The target, a sporulation/spore germination protein from unclassified Cyanobacteriota (possibly a single domain of it): MRLSILTGMIFVSLITPAKSDFFPPWQGGAWGGSTLLTQTAGRLTTVTIYTANPQCQSLMPQRVRVPADQPINAAVGQVIMRVRIPGFKLAGYSVNFKRASGELTVDFRRAANSKRFVSFSSCEQLILFGSLRQTLTRNTQWRVKTVRFTELGREIRL

The starting design, an 85-residue minibinder: MSYSEAKLFVVLLLEEVSKEVKIEPIDLREIAEVLIVFLSAGKITEKQKRIAKSFYRKYKDELKKTGSNAAEMLLSNLERAIKSD

Here is the predicted structure of the unmutated complex.
């Protein structure tokens, strides 16, 4: 079922970026919970993400609701938002998927004073990179064959 | 970042942060609009900078206490928006 609903209307309601201070059109009642995603994204779908267990020995599946129109990007976001690595801070990330080759790149931007990727332990590598790689490659419908990790376009050396 | 990508990022970010930090609904609405504009257009108004500054001052300490990546990403982007020209 496709939901082409208010996403475009929400873009219009959030207005052109220049000099706008408009409130979003969504209703605020329980904004701290799932209603924010529901009101702004329209149709949701369920995807499986993988995150490291507390012992850092394995990746555990978890089902999450994501916008149906951007499920791959949203799955990356859902993993990243759950990452907890002491001293590691991201300012942002982007996803570029070359559908012809099946190569997906996750590009990171670290925040100031963040722990460097070269300092990651094996556990920290599993928490971030292992979780993302498994989440992105286990969904056969997405046809992601390989996952590359870069920082501002540069390959991350581990 | 496109407007649709910025919106997705901001919504996911604020939803995750809200699980750990109680943020007033009006503050969530206002900051979402500011951050979506900042991330998609690269520029915000002085009024929008004041909204970002107010949000940062009000929630900074609680955000820093969570240790979550979502809270750190929110803090980083608030700081960037406040300093933008």
């Amino acid at each position: 079922m496709r939901l082409s609903i208010l996403t475009g209307m929400i873009f219009v309601s959030l207005i052109t970026p220049a000099k706008s201070d408009f409130f979003p059109p969504w209703q605020g009642g329980a904004w701290g919970g799932s209603t924010l995603l529901t009101q702004t994204a329209g149709r949701l779908t369920t995807v499986t993400i993988y995150t490291a267990n507390p012992q850092c020995q394995s990746l555990m599946p978890q089902r999450v609701r994501v916008p149906a129109d951007q499920p791959i990007n949203a799955a990356v976001g859902q993993v990243i938002m759950r990452v907890r690595i002491p001293g590691f801070k991201l300012a942002g990330y982007s996803v570029n998927f070359k559908r012809a080759s099946g190569e997906l790149t996750v590009d990171f931007r670290r925040a100031a004073n963040s722990k460097r990727f070269v300092s990651f332990s094996s556990c920290e590598q599993l928490i971030l990179f292992g979780s993302l790689r498994q989440t992105l490659t286990r969904n056969t419908q997405w046809r992601v064959k390989t996952v590359r990790f870069t920082e501002l376009g540069r390959e991350i050396r581990l | 970042m496109s407007y649709s990508e910025a919106k997705l990022f901001v919504v996911l970010l604020l939803e995750e942060v809200s699980k750990e930090v109680k943020i007033e609904p009006i503050d969530l609405r206002e900051i979402a609009e500011v951050l979506i504009v900042f991330l998609s257009a690269g520029k915000i108004t002085e009024k929008q900078k004041r909204i970002a500054k107010s949000f940062y001052r009000k929630y900074k300490d609680e955000l820093k206490k969570t240790g979550s990546n979502a809270a750190e990403m929110l803090l980083s982007n608030l700081e960037r928006a406040i300093k933008s020209d």

The site combined target helices with a strand carrying Ala91 and Tyr93. From binder helix 1, Leu8 and Leu12 sat against target Ala74, while Phe9, Leu13 and Glu16 gathered around target Met81. Binder helix 4 lay along target Lys89 to Tyr93. All structures and binding outcomes here were computed, and none was measured.

Each variant was built on the working design, meaning the best one up to that point.

## Variant 1: positions 3 and 47

Valine went in place of Tyr3, which grazed target Phe11, Ile15 and Pro17, and arginine in place of Lys47, which had no stable contact. Predicted binding resembled that of the working design, so neither was kept. Neither new residue engaged the target, suggesting that these positions contributed little.

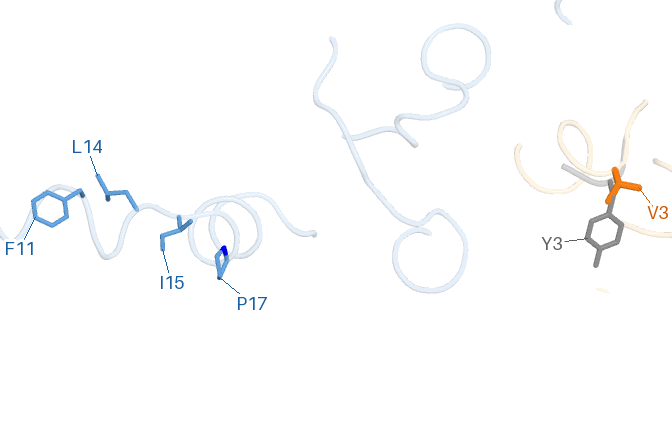
Valine (orange) in place of Tyr3 (gray), with target Phe11, Ile15 and Pro17 in blue. Each close-up shows one of several predicted models, with close polar atoms joined by dashes; a bond that most other predictions lack is treated as absent in the text.

## Variant 2: positions 3 and 12

This variant had glutamine in place of the lightly engaged Tyr3 and tyrosine in place of Leu12, which rested against target Leu37 and Ala74. With these mutations, modelled affinity slipped. Gln3 made no lasting contact, and Tyr12 reached target Ala74, Gly77, Gln78 and Met81. The binder shifted, losing its Glu20 salt bridge to target Arg84, perhaps because the ring needed more room.

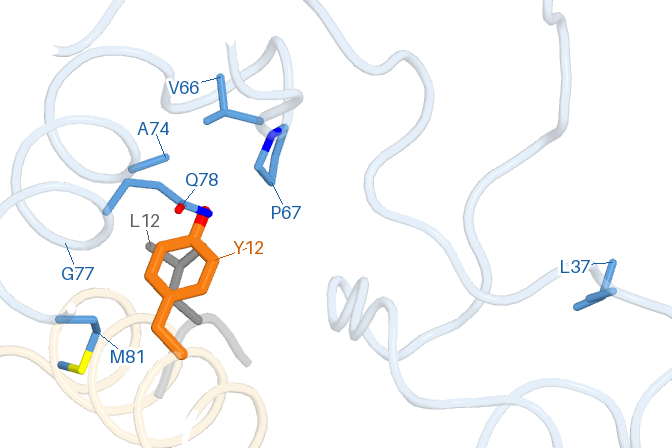
Tyrosine in place of Leu12, with target Leu37, Ala74, Gly77, Gln78 and Met81.

## Variant 3: positions 8 and 12

Phenylalanine went in place of Leu8, which touched target Pro67, Gln70, Asn73 and Ala74, and asparagine in place of Leu12, the other partner of that alanine. The predicted consequence was greatly weakened binding. Phe8 met target Val66, Pro67 and Ala74, while Asn12 met only target Met81. A polar amide probably suited this greasy patch poorly, though the ring may share the blame.

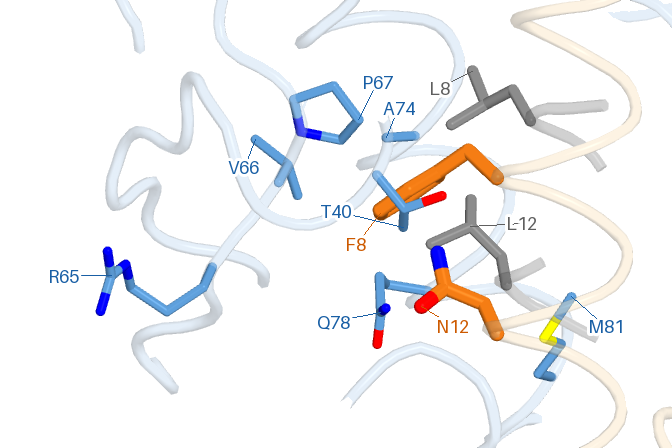
Phenylalanine in place of Leu8 and asparagine in place of Leu12, with target Val66, Pro67, Ala74 and Met81.

## Variant 4: positions 5 and 76

Next came asparagine in place of Glu5, which brushed target Gln70 and Asn73, and isoleucine in place of Ser76, which lay against target Ala91. Computed binding surpassed that of the working design, and both mutations were carried forward. Asn5 hydrogen-bonded to target Asn73, and Ile76 covered target Ala91 and Ala111. Either the new bond or the broader nonpolar contact could explain the gain.

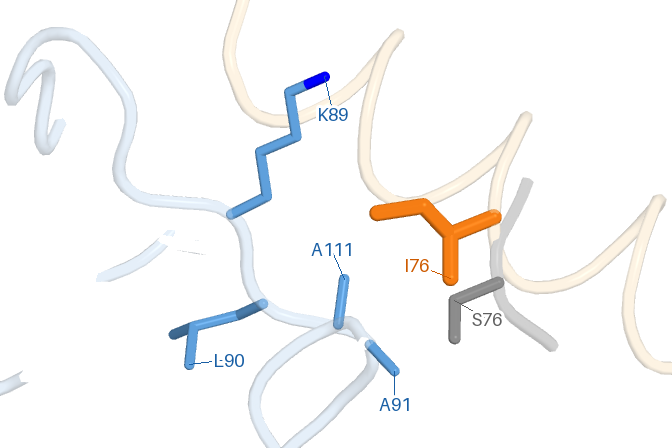
Isoleucine in place of Ser76, with target Ala91 and Ala111.

## Variant 5: positions 8 and 72

Tyrosine went in place of Leu8, from the patch around target Pro67 and Ala74, and serine in place of Glu72, which now only grazed target Lys89. With this pair, predicted affinity fell sharply. Ser72 hydrogen-bonded to that lysine. Tyr8 bonded to target Asp69 but kept only Gln70 of the leucine's partners, and binder Leu12 left target Ala74. As with phenylalanine, a ring seemed to fit badly here.

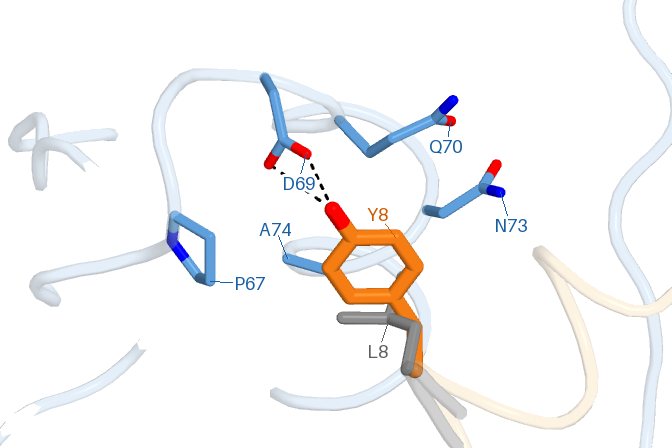
Tyrosine in place of Leu8, with target Pro67, Asp69, Gln70 and Ala74.

## Variant 6: positions 25 and 72

The mutations were valine in place of binder Pro25, which touched target Gly28, and isoleucine in place of Glu72, at the edge of target Lys89. The modelled consequence was roughly preserved binding, and the working design stayed. Val25 had no regular partner, while Ile72 leaned on the lysine. Both changes may have been minor, or they may have cancelled.

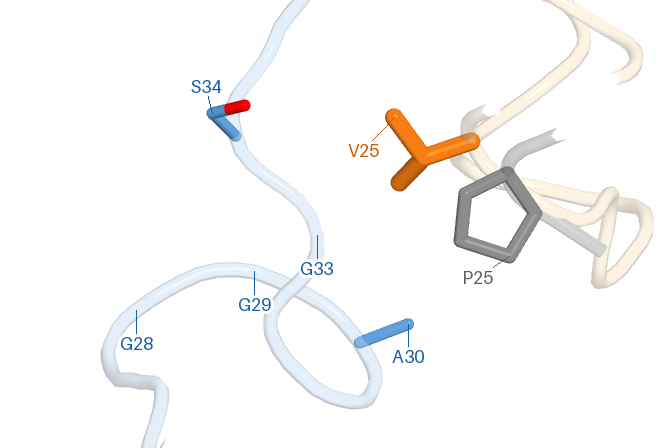
Valine in place of binder Pro25, with target Gly28, Gly29 and Ala30.

## Variant 7: positions 19 and 73

Glutamine went in place of Lys19, which sat near the similarly charged target Arg82, and alanine in place of Met73, which covered target Leu90 and Ala91. Predicted binding trailed far behind that of the working design. Gln19 had no stable contact, and Ala73 scarcely reached target Leu90. Easing a repulsion would ordinarily help, so losing the methionine's packing was the likelier cause.

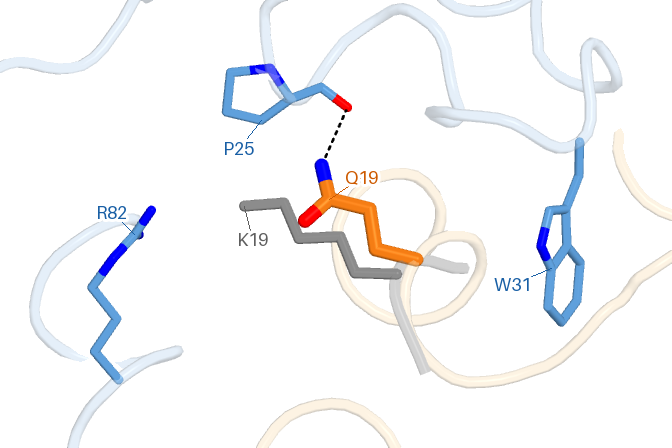
Glutamine in place of Lys19, with target Pro25, Trp31 and Arg82.

## Variant 8: positions 29 and 72

This variant put isoleucine in place of Arg29, which had no regular partner, and tryptophan in place of Glu72, beside target Lys89. Here expected affinity was about preserved, and neither was adopted. Ile29 stayed unengaged, and Trp72 lay against the lysine. Position 72 apparently had room for bulk without much to gain from it.

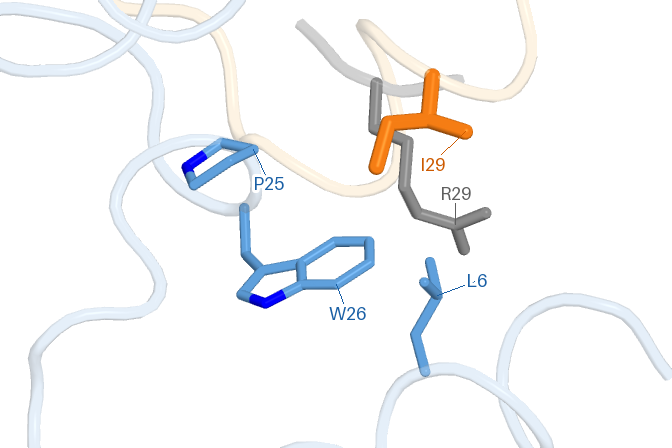
Isoleucine in place of Arg29, with target Leu6, Pro25 and Trp26.

## Variant 9: positions 11 and 29

Lysine went in place of Val11, which contacted target Leu36, Leu37 and Thr40, and glutamate in place of the unengaged Arg29. The computed consequence was essentially unchanged binding, so the working design stood. Lys11 only skimmed target Trp31, as Glu29 did target Ile15, and binder Leu14 left target Leu36. The contacts around that target leucine therefore looked dispensable.

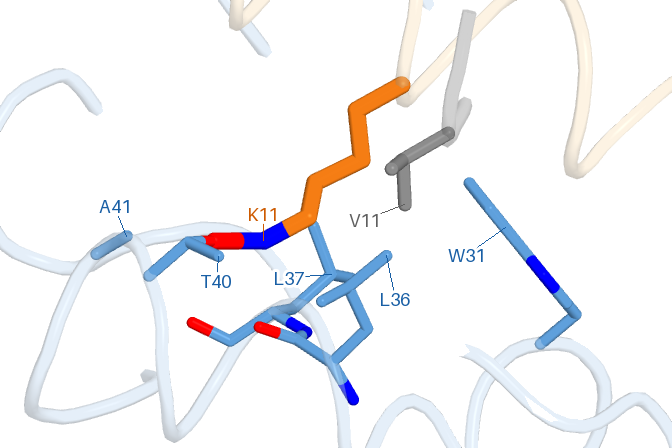
Lysine in place of Val11, with target Trp31, Leu36, Leu37 and Thr40.

## Variant 10: positions 12 and 13

Valine went in place of Leu12, then against target Ala74 and Gly77, and tyrosine in place of Leu13, against target Met81. Modelled binding fell far short of the working design's. Both new residues touched that methionine, but Val12 lacked the target Ala74 contact, and binder Met73 came off target Ala91. Shortening one side chain while enlarging its neighbour plausibly upset the seating of both helices.

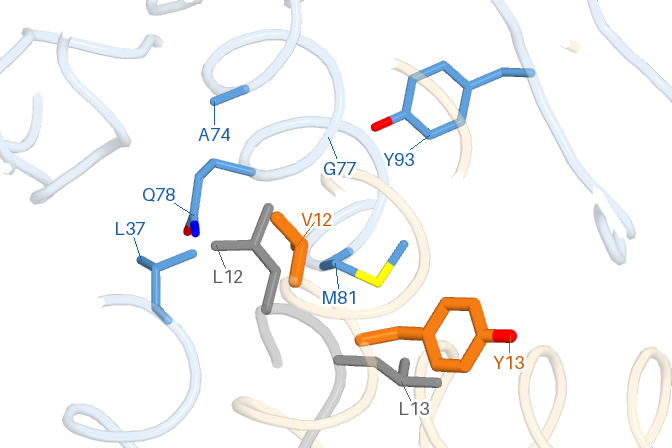
Valine in place of Leu12 and tyrosine in place of Leu13, with target Ala74, Gly77 and Met81.

## Variant 11: positions 11 and 15

Next were tyrosine in place of Val11, on target Leu36, Leu37 and Thr40, and leucine in place of Glu15, which hydrogen-bonded to the backbone of target Leu36. With both made, predicted affinity held about level, and neither was retained. Tyr11 found target Ala41 and Pro67, and Leu15 found target Pro25. This edge of the interface again seemed adaptable.

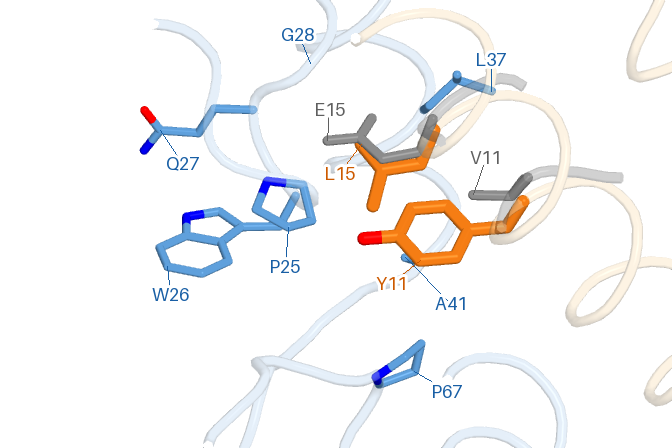
Leucine in place of Glu15 and tyrosine in place of Val11, with target Pro25, Leu37, Ala41 and Pro67.

## Variant 12: positions 67 and 70

Tyrosines went in place of loop residue Gly67 and helix 4 residue Ala70, which lightly touched target Arg84 and Met81, respectively. The predicted consequence was weakened binding. Tyr67 still only grazed the arginine. Tyr70 pressed on target Gly77 and Met81 and hydrogen-bonded to target Tyr93 and the Gly77 backbone. However, binder Leu8 lost target Pro67 and Ala74, and binder Phe9 lost target Met81, suggesting that the added bulk displaced helix 1.

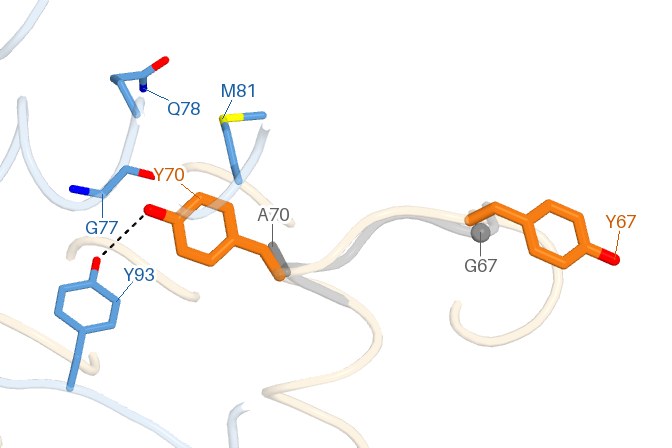
Tyrosines in place of Ala70 and Gly67, with target Gly77, Met81 and Tyr93 and the old binder overlaid on the new pose.

## Variant 13: positions 9 and 19

Arginine went in place of Phe9, which spanned target Met81, Gly92 and Tyr93, and methionine in place of Lys19, near target Arg82. Computed binding lagged far behind that of the working design. Arg9 packed against and hydrogen-bonded to target Tyr93 but lost the other two partners, and Met19 made no lasting contact. A charge in this nonpolar spot was probably costly, although a role for Lys19 could not be excluded.

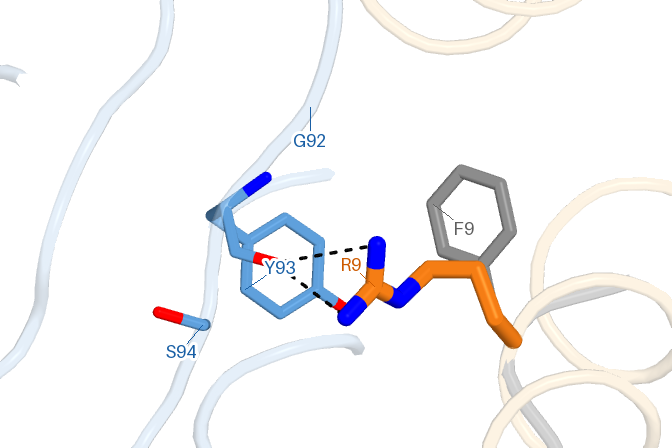
Arginine in place of Phe9, with target Gly92, Tyr93 and Ser94 and the old binder overlaid on the new pose.

## Variant 14: positions 22 and 23

Proline went in place of Lys22 and valine in place of Ile23, both loop residues without stable target contacts. With these changes, modelled affinity was about the same, and the working design remained. The new residues also stayed clear and the binder held its position, as might be expected for a loop away from the interface.

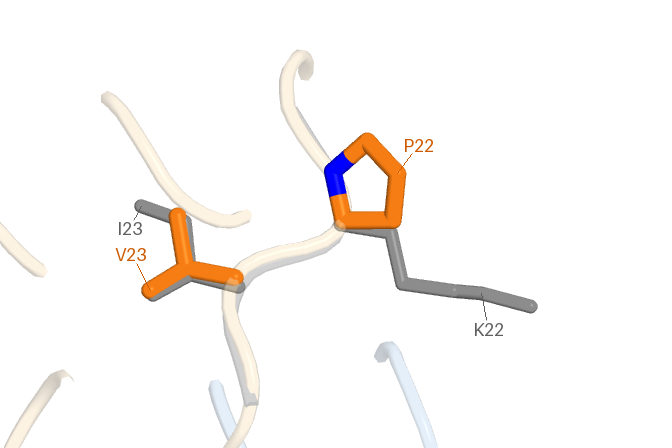
Proline in place of Lys22 and valine in place of Ile23, with the old binder overlaid on the new pose and no target residue near enough to draw.

## Variant 15: positions 72 and 76

This variant had aspartate in place of Glu72, which brushed target Lys89, and methionine in place of Ile76, on target Ala91 and Ala111. The expected consequence was much weaker binding. Asp72 had no regular partner, while Met76 touched target Lys89, Leu90 and Ala111 but not Ala91. The branched isoleucine may have fitted that alanine better, though the shorter acid could also have hurt.

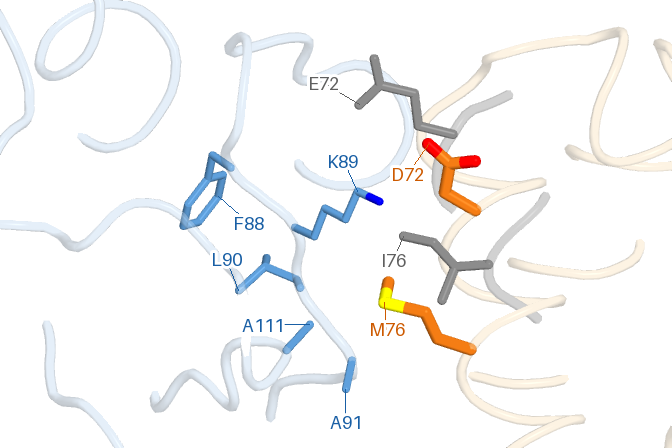
Methionine in place of Ile76 and aspartate in place of Glu72, with target Lys89, Leu90, Ala91 and Ala111.

## Variant 16: positions 2 and 77

Proline went in place of the unengaged Ser2, and serine in place of Asn77, which hydrogen-bonded to the backbone of target Ala91. Predicted binding was close to that of the working design, which was retained. Neither new residue held a contact. The bond was perhaps worth little, or was offset as binder Met73 settled against target Tyr93.

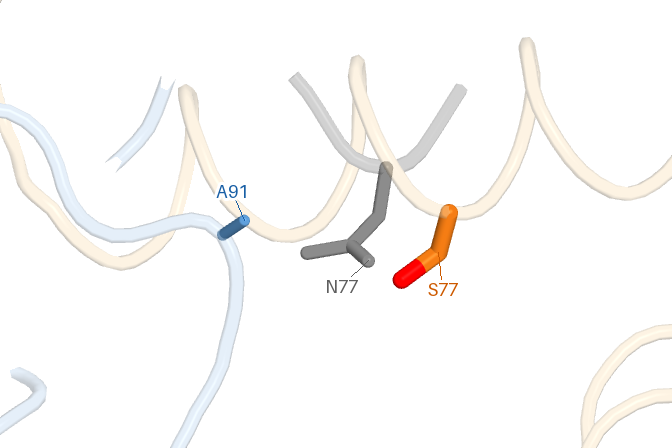
Serine in place of Asn77, with target Ala91.

## Variant 17: positions 13 and 28

Phenylalanine went in place of Leu13, on target Met81, and histidine in place of Leu28, on target Trp26. With this pair, computed affinity dropped steeply. Phe13 kept the methionine contact and His28 met target Leu36, but binder Met73 lost target Ala91. The same loss had accompanied tyrosine at position 13, hinting that a ring there disturbed helix 4, though neither ring was tested alone.

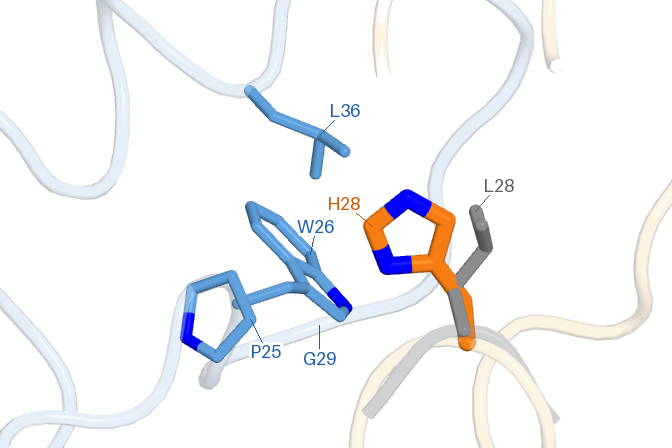
Histidine in place of Leu28, with target Trp26 and Leu36.

## Variant 18: positions 25 and 69

Glutamate went in place of binder Pro25, on target Gly28, and methionine in place of Asn69, which by then only skimmed target Ile80 and Val83. The predicted consequence was strengthened binding, and both were kept. Glu25 had no stable contact, whereas Met69 nestled among target Ile80, Met81, Val83, Phe88, Lys89 and Leu90. Binder Glu72 also gained a salt bridge to target Lys89. Filling that largely hydrophobic pocket was a plausible reason, although the mutations were not separated.

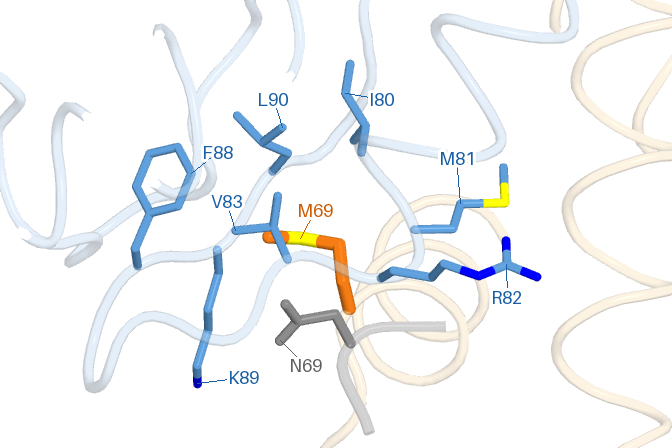
Methionine in place of Asn69, with target Ile80, Met81, Val83, Phe88 and Leu90.

## The final design and what the predictions favored

Variant 18 was the best overall: MSYSNAKLFVVLLLEEVSKEVKIEEIDLREIAEVLIVFLSAGKITEKQKRIAKSFYRKYKDELKKTGSMAAEMLLINLERAIKSD

It carried Asn5, Glu25, Met69 and Ile76 and was predicted to bind far better than the starting design, with a confidently modelled interface.

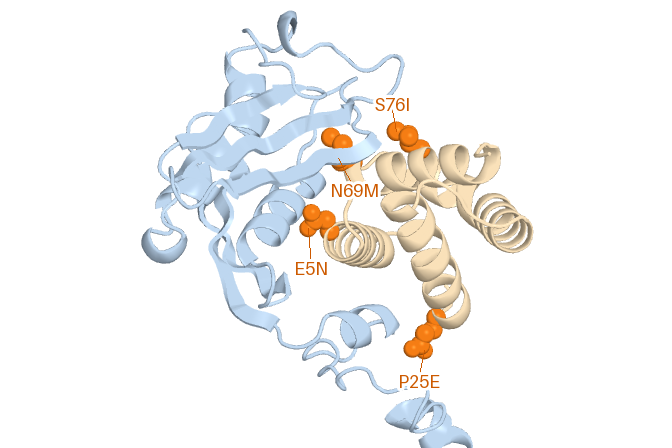
The final complex, with the target pale blue, the binder pale orange and side chains that differ from the start as orange spheres.

Mutations came in pairs and nearly always shifted the binder's pose, so the lessons for single positions remained inferences. On binder helix 1, the predictions favored leucines at 8, 12 and 13 and phenylalanine at 9, covering the target surface around Ala74, Met81 and Tyr93. On helix 4, they favored methionine at 69 for the pocket by target Ile80 and Phe88, a small residue at 70, methionine at 73 along target Leu90 and Ala91, and isoleucine at 76 over target Ala91 and Ala111.

Around that core, binder Glu16, Glu20 and Glu72 paired with target Arg82, Arg84 and Lys89, although position 72 also accepted large nonpolar residues. Binder positions 2, 3, 11, 15, 22, 23, 25, 29, 47 and 77 tolerated at least some change.

The predictions argued against rings at binder positions 8, 12, 13 and 70, arginine at 9, shorter residues at 12 and 73, and aspartate at 72 combined with methionine at 76. Overall they favored nonpolar side chains sized to the surface, and new hydrogen bonds did not appear to compensate when that packing was lost.